User: How does an antibody grip a surface where exposed leucines lie among charged and polar side chains? The target is the ribonuclease P protein component from a candidate division KSB1 bacterium.

Target sequence: MHSAKLYSLKAGERLRGRKEFDELFQKGKRLTGKFVVIYYLPNNKRKVGFTVSKHYRRAVDRNRIKRLLREVYRQNKTLFKGRFIFFAKYSKPLPQYSQILADVLTLGQQIENH

Starting Fv: VH: EVQLQQSGPVLVKPGASVKISCKASGYTFTSHDIHWVRQSNGKSLEWIGRINPESGETSYKHNFKDKASLTVDKSSSTAYMELHSLTSEDSAVYYCARQHLTYWGQGTTLTVSS VL: QAVVTQESALTTSPGETVTLTCRSSTGAAADGQTFNWVQEKPDHLFTGLIAGSVVRTPGVPARFSGSLIGDKAALTITGAQTEDEAIYFCALQHDRRYVFGGGTKLTVL

A model of the two together, with the target as the first chain:
Amino acid sequence: MHSAKLYSLKAGERLRGRKEFDELFQKGKRLTGKFVVIYYLPNNKRKVGFTVSKHYRRAVDRNRIKRLLREVYRQNKTLFKGRFIFFAKYSKPLPQYSQILADVLTLGQQIENH
Amino acid sequence: EVQLQQSGPVLVKPGASVKISCKASGYTFTSHDIHWVRQSNGKSLEWIGRINPESGETSYKHNFKDKASLTVDKSSSTAYMELHSLTSEDSAVYYCARQHLTYWGQGTTLTVSS
Amino acid sequence: QAVVTQESALTTSPGETVTLTCRSSTGAAADGQTFNWVQEKPDHLFTGLIAGSVVRTPGVPARFSGSLIGDKAALTITGAQTEDEAIYFCALQHDRRYVFGGGTKLTVL
């Protein structure tokens, strides 16, 4: 049996539409890393959204960074219960997988501790 | 303080099965995968597999698919590894470790005596 | 199948800076790959030092740092202490799976 789908991001687990994103931006707790900012509210169900700075002008760059954010979340999903936005700050050169992961692990430890 | 406490040493004959326990404390058990690793000949480390304690989902290194079975008991915060059809080549020290290899159990020595 | 290679042994002195390296046959920069560093002390005492190539585990002394240098992962001990004498394993992590290096025996004289 191929188990890759067990960590996939289910459709019901995605934040949908501007209203859900805006609520988290406005009311969520904010944790800032070097490359990533996490906004969150506690919840029994998972909901997650991925977004990047508007300063990334090329769609290919924005799509790559969103894919890196999703993969890091997917590999570490157990750490993130509740409603989350993972936001990539503008960075030149583009952040690498390891840099995004380092921020997500560090910020995840902060969430778990308090 | 995070702790992983393993069951004691085991001496068995070839062909037997054994079940090794790993009791976790000091953190939210369902928030981190449990990994199993063995150390043979006092040096070499080999990854065996992992389990997601929230969902029960597992992955195994190919050569351990038929050798090891990983389970959890959420109510006792305990992970288990059952090893099947043991041979002298399975003699090693077996460890549980929390996701990202941050915290390790004390090890369980398995001796399979012909 | 990745192969992870480490120095077999290194010697340093108290107060010195020493760098242990780790190379994967798959390279260091691939997406979805990171490196972990683990310390083994006598009586099978394993402690995770570094996750995600650079993230120190809570409680690990600040003299330990992880980095990516060229095609290698590196563990640097800045101001080595006698209690740092141990075996240090590198582990390549991909898709929540691990491949371990052979370990580096660090002697502090």

Reply: It has to cover the greasy patches while finding partners for any polar groups it buries. The structures and binding effects discussed here are computed, not measured. HC and LC denote the antibody's heavy and light chains, and numbering is sequential along each chain.

User: HC Ser59, in CDR-H2, grazes target Ser3. What does Ser59Asp do?

Reply: Predicted affinity is essentially unchanged. The aspartate rests against target Leu6, a poor partner for a carboxylate, so the starting sequence remains the working design.

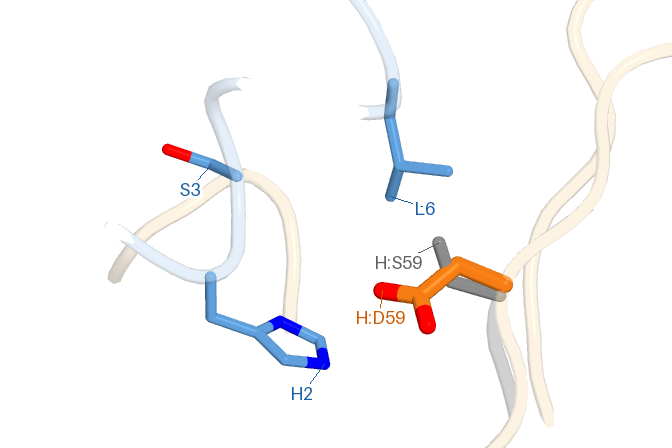
HC Ser59Asp near target His2, Ser3 and Leu6, with old side chains gray, new ones orange and target residues blue. Throughout, dashed lines are the polar contacts of just the one model drawn; the text counts only contacts that most of the models share.

User: What about LC Gln93Tyr/Asp95Glu in CDR-L3? Gln93 has no steady contact, and Asp95 hydrogen-bonds to target Gln75.

Reply: This variant is predicted to bind worse. Tyr93 bonds to the Gln75 backbone, and Glu95 pairs with target Arg74 but lies near target Glu71. That repulsion, or the lost bond from LC Arg96 to target Tyr7, may outweigh the gains.

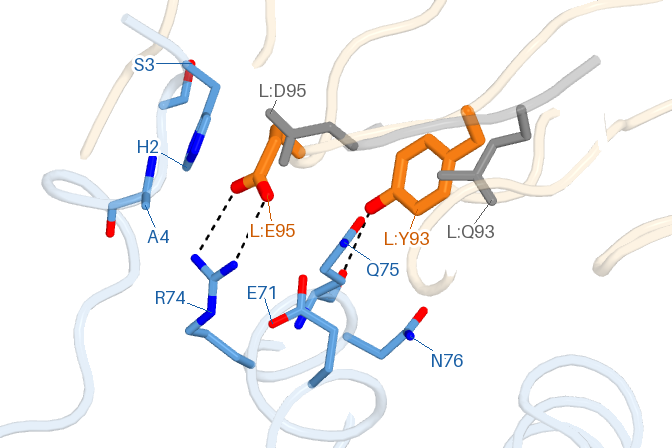
LC Gln93Tyr/Asp95Glu near target Glu71, Arg74 and Gln75.

User: HC Arg98, in CDR-H3, only brushes target Glu112. How does Arg98Lys fare?

Reply: Predicted affinity decreases sharply, and no reliable binding mode emerges. The charge is preserved, so arginine's shape may matter, though such slight contact hardly explains the size of the loss.

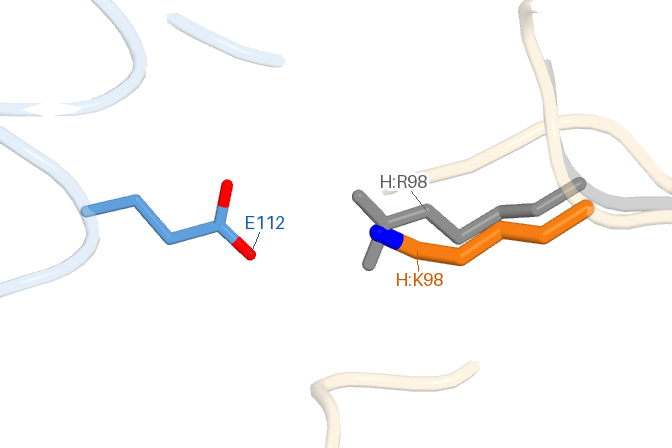
HC Arg98Lys beside target Glu112.

User: And LC Ala51Thr/Val55Ile? Framework Ala51 grazes target Leu105, while Val55 in CDR-L2 sits against target Ala102.

Reply: It scores below the working design. Ile55 reaches both Ala102 and Leu105, but Thr51 makes no steady contact and LC Pro58 leaves target Gln109. The added bulk may shift the loop against the helix.

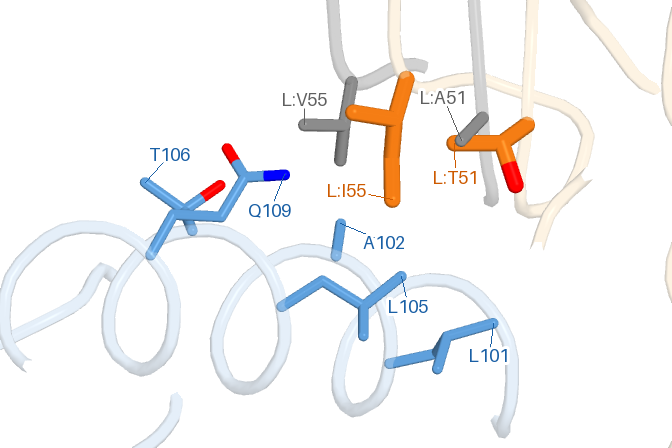
LC Ala51Thr/Val55Ile near target Ala102, Leu105 and Gln109.

User: HC Ser31, in CDR-H1, bonds through its backbone to target Thr78. What happens with Ser31His?

Reply: The substitution is predicted to be harmful. The backbone bond survives, but the ring adds no contact and HC Arg50 loses its bond to target Tyr7, perhaps through a small shift in seating.

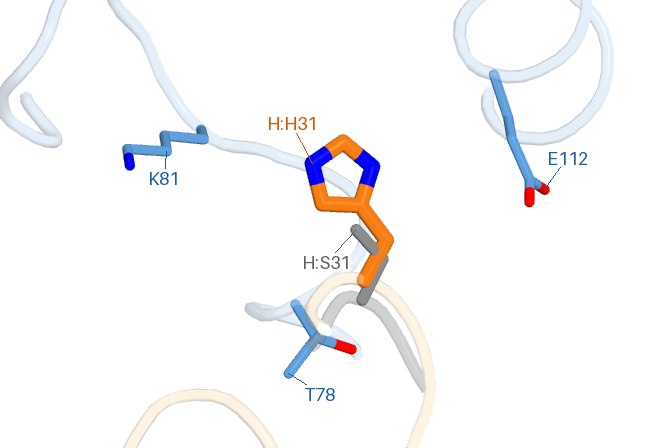
HC Ser31His near target Thr78, Lys81 and Glu112.

User: Consider HC Arg50Ser/Thr58Gln with LC Gly52Asn. Arg50 bonds to target Tyr7, Thr58 has no steady partner, and Gly52 skims target Ser98, Leu101 and Leu105.

Reply: The variant is predicted to bind far worse and has no dependable pose. A side chain replacing Gly52 could crowd the helix, but the three effects cannot be separated.

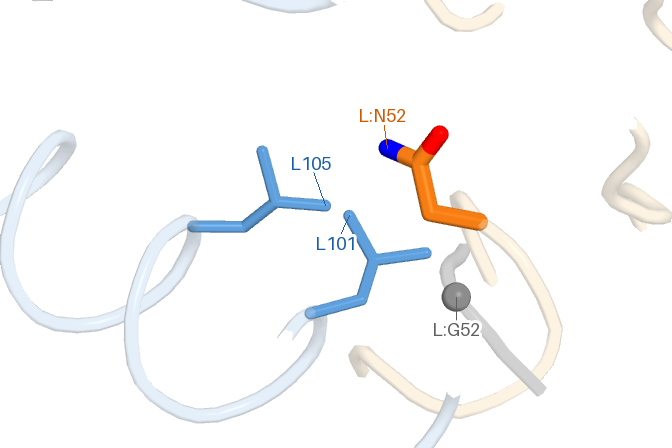
LC Gly52Asn beside target Leu101 and Leu105.

User: What of HC Thr30Asp/Ser59Gly with LC Gly52Asp? Thr30 lightly touches target Thr78, Ser59 grazes target Ser3, and Gly52 skims that same helix.

Reply: It scores far below the working design, with no trustworthy pose. Putting a carboxylate beside leucines is plausibly costly, although the HC substitutions may contribute.

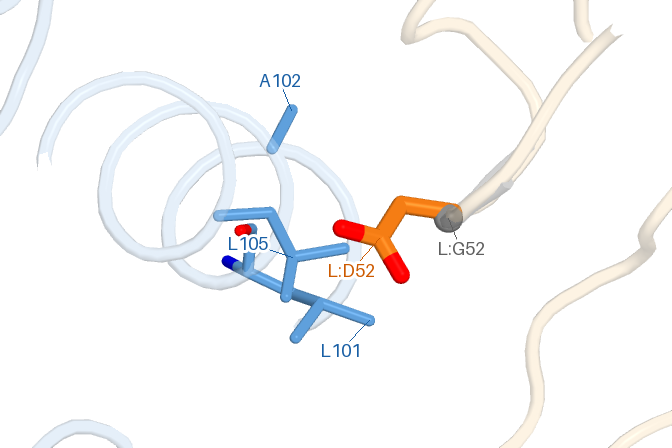
LC Gly52Asp overlaid on the working design's pose, near target Leu101, Ala102 and Leu105.

User: LC Pro58 lies against target Gln109, and LC Arg96 bonds to target Tyr7 while contacting Gln75. What does Pro58Asp/Arg96Asn give?

Reply: Predicted affinity decreases. Asp58 only brushes target Gln109 and Asn113, and Asn96 makes just a backbone bond to Gln75. Lost packing at either position could be responsible.

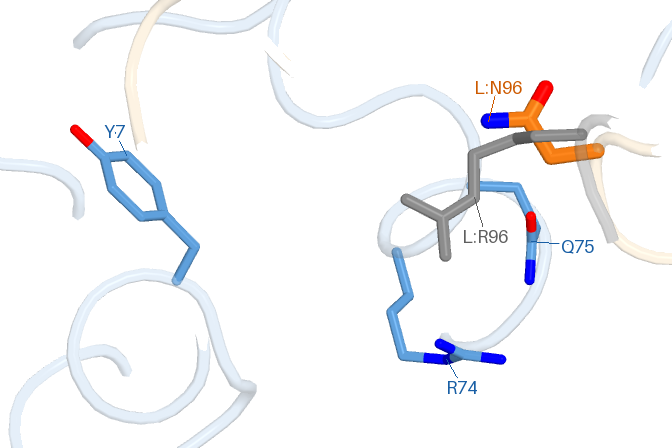
LC Arg96Asn near target Tyr7, Arg74 and Gln75.

User: How about HC Ser59Tyr with LC Asp31Gly/Gly52Trp? Ser59 and Gly52 make only glancing contacts, while Asp31 in CDR-L1 forms a salt bridge with target Arg64.

Reply: This combination is predicted to bind much worse, and in a different pose. Trp52 lies across target Leu79, Leu105, Gly108, Gln109 and Glu112, Gly31 bonds to target Tyr7, and Tyr59 finds no steady partner. The indole may not fit the original arrangement, and the Arg64 bridge is also gone.

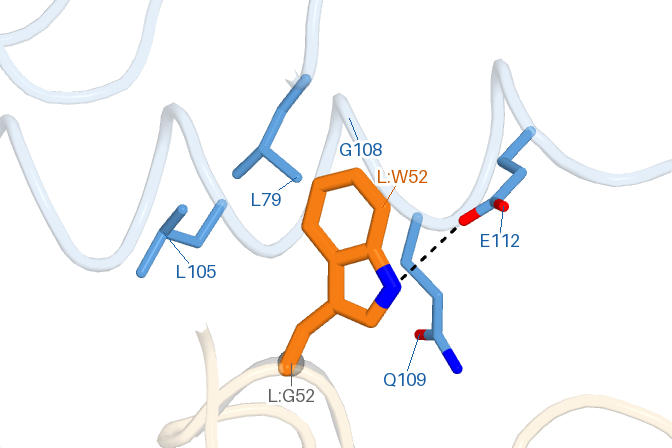
LC Gly52Trp near target Leu79, Leu105 and Glu112, with the earlier binder overlaid on the variant's pose.

User: And HC Thr30Asp/Arg98Leu, where the old residues lightly touch target Thr78 and Glu112, respectively?

Reply: The pair is predicted to be harmful. Asp30 gains a salt bridge to target Lys81, but Leu98 makes no steady contact. Given the lysine result, losing arginine is the likelier cause.

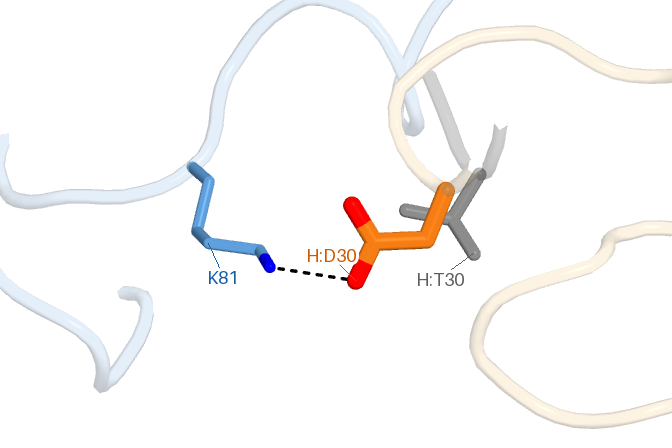
HC Thr30Asp beside target Lys81.

User: HC Arg50, in CDR-H2, hydrogen-bonds to target Tyr7. What does Arg50Ile do alone?

Reply: Predicted affinity increases, and this becomes the working design. Ile50 has no steady target contact, but HC Asp33 now bonds to and packs against target Thr78, replacing HC Ser31's bond, and HC Glu54 pairs with target Lys81. Removing a long cation may free these acids to engage. The earlier Arg50Ser came with two other substitutions, so its own effect is unknown.

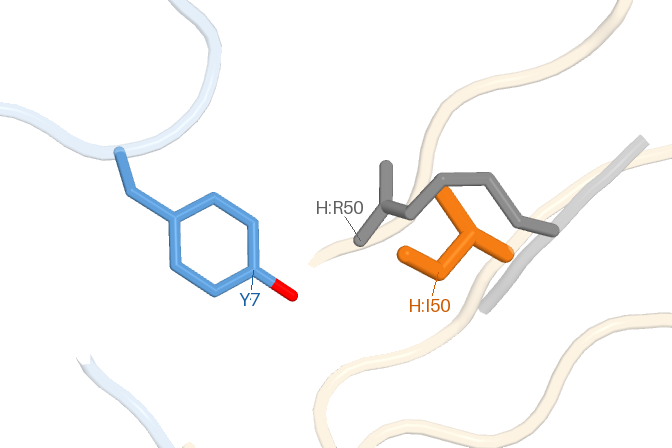
HC Arg50Ile beside target Tyr7.

User: What about HC Ser55Asp with LC Val54Thr/Arg96Gly? Ser55 has no steady contact, Val54 grazes target Ala102, and Arg96 packs against target Leu6, Tyr7 and Gln75, bonding to the latter two.

Reply: It scores above the working design, and all three substitutions carry forward. Asp55 and Thr54 add no contacts, and Gly96 merely brushes Tyr7 and Gln75. However, HC Ile50 now meets Leu6, and HC Glu57 pairs with target Lys5. A more negative binder may suit this basic target, though no single substitution can take the credit.

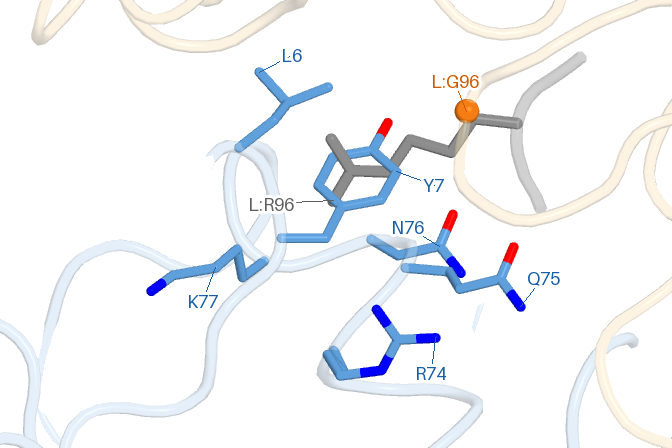
LC Arg96Gly near target Leu6, Tyr7 and Gln75.

User: HC Asn52 grazes target Leu6 and Thr78. LC Asp95 now pairs with target Arg74 and bonds through its backbone to Gln75. What follows from HC Asn52Asp with LC Asp95Glu?

Reply: The variant is predicted to bind worse. Both residues keep those contacts, but Glu95 approaches target Glu71, and LC Gly32 and Gln93 lose their bonds to Gln75. The longer acid may disturb this polar network, although Asp52 could share the blame.

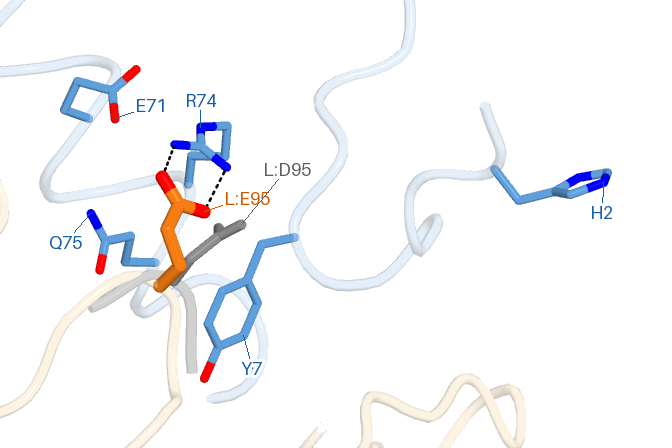
LC Asp95Glu near target Glu71, Arg74 and Gln75.

User: Take HC His32Tyr/Asp33Tyr/Gln99Asn. His32 bonds to target Glu112, Asp33 bonds to target Tyr7 and Thr78, and His32 and Gln99 both contact target Leu79.

Reply: Predicted affinity decreases steeply, leaving no credible pose. Two tyrosines probably overfill a closely fitted polar region, and shortening Gln99 may add to the loss.

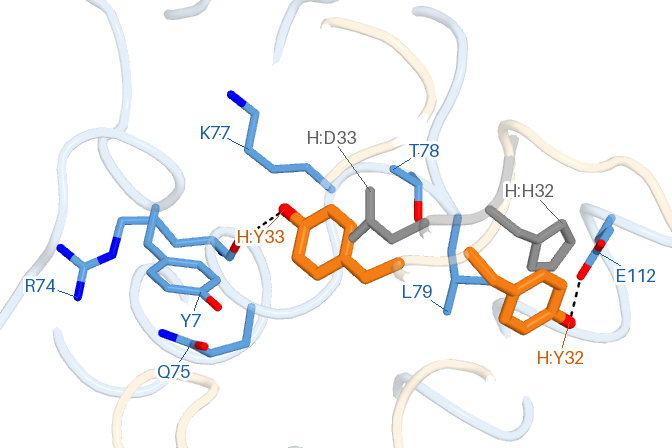
HC His32Tyr/Asp33Tyr near target Tyr7, Thr78, Leu79 and Glu112.

User: HC Glu54 bridges to target Arg46 and Lys81, and LC Thr34 rests on target Tyr97 and Leu101. What about HC Glu54Asp with LC Thr34Met?

Reply: The pair is predicted to be helpful and joins the working design. Asp54 keeps only Lys81, and Met34 only Leu101. HC Ser31 gains a backbone bond with target Leu79 and HC Asn52 settles against target Thr78, while the Lys5 bridge and some Leu79 packing disappear. The shorter acid may allow closer seating, or methionine may suit leucine better, but the contacts don't settle it.

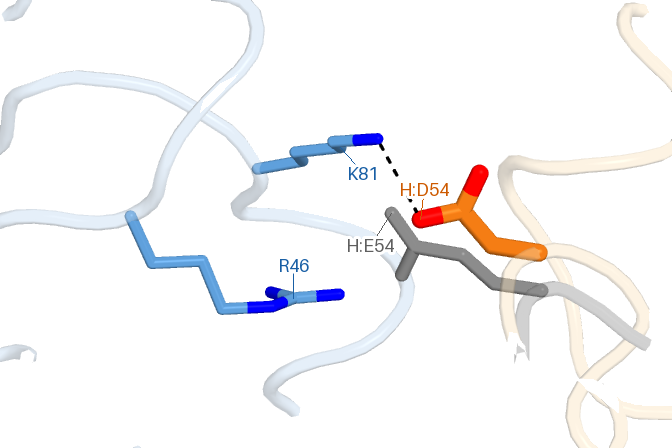
HC Glu54Asp near target Arg46 and Lys81.

User: LC Ser53, in CDR-L2, has no steady contact. What does Ser53Asp do?

Reply: It is predicted to be harmless but no improvement, so it is not kept. Asp53 only skims target Ser98 and Leu101, apparently without a charged partner to reward it.

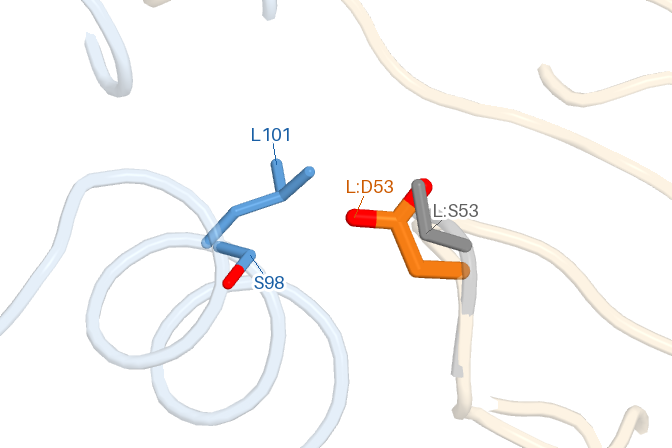
LC Ser53Asp near target Ser98 and Leu101.

User: Which design comes out best, and what does this target want?

Reply: The best carries HC Arg50Ile/Glu54Asp/Ser55Asp and LC Thr34Met/Val54Thr/Arg96Gly. It is predicted to bind far better than the start, with a confidently modelled interface.

Final Fv: VH: EVQLQQSGPVLVKPGASVKISCKASGYTFTSHDIHWVRQSNGKSLEWIGIINPDDGETSYKHNFKDKASLTVDKSSSTAYMELHSLTSEDSAVYYCARQHLTYWGQGTTLTVSS VL: QAVVTQESALTTSPGETVTLTCRSSTGAAADGQMFNWVQEKPDHLFTGLIAGSTVRTPGVPARFSGSLIGDKAALTITGAQTEDEAIYFCALQHDGRYVFGGGTKLTVL

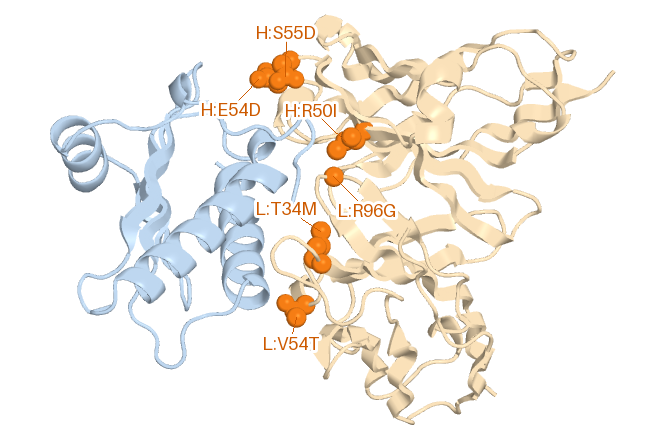
The final complex, with the target pale blue, the binder pale orange and side chains that differ from the start as orange spheres.

The predictions favor short acids facing the target's cations: HC Asp54 at Lys81, LC Asp31 at Arg64, and LC Asp95 at Arg74, despite nearby Glu71. Target Glu112 is served by HC His32 and by HC Arg98, which forms a salt bridge in the final model. HC Asp33 hydrogen-bonds to target Tyr7 and Thr78, and HC His100 to target Asn76.

Moderate nonpolar side chains cover the greasy patches: HC Ile50 on target Leu6, LC Met34 on Leu101, and LC Val55 on Ala102 and Leu105, with LC Pro58 against Gln109.

The predictions disfavor replacing HC Arg98, restoring HC Arg50 or putting histidine at HC 31. On evidence from combined substitutions only, they also disfavor any side chain at LC Gly52, glutamate at LC 95, and tyrosines at HC 32 and 33.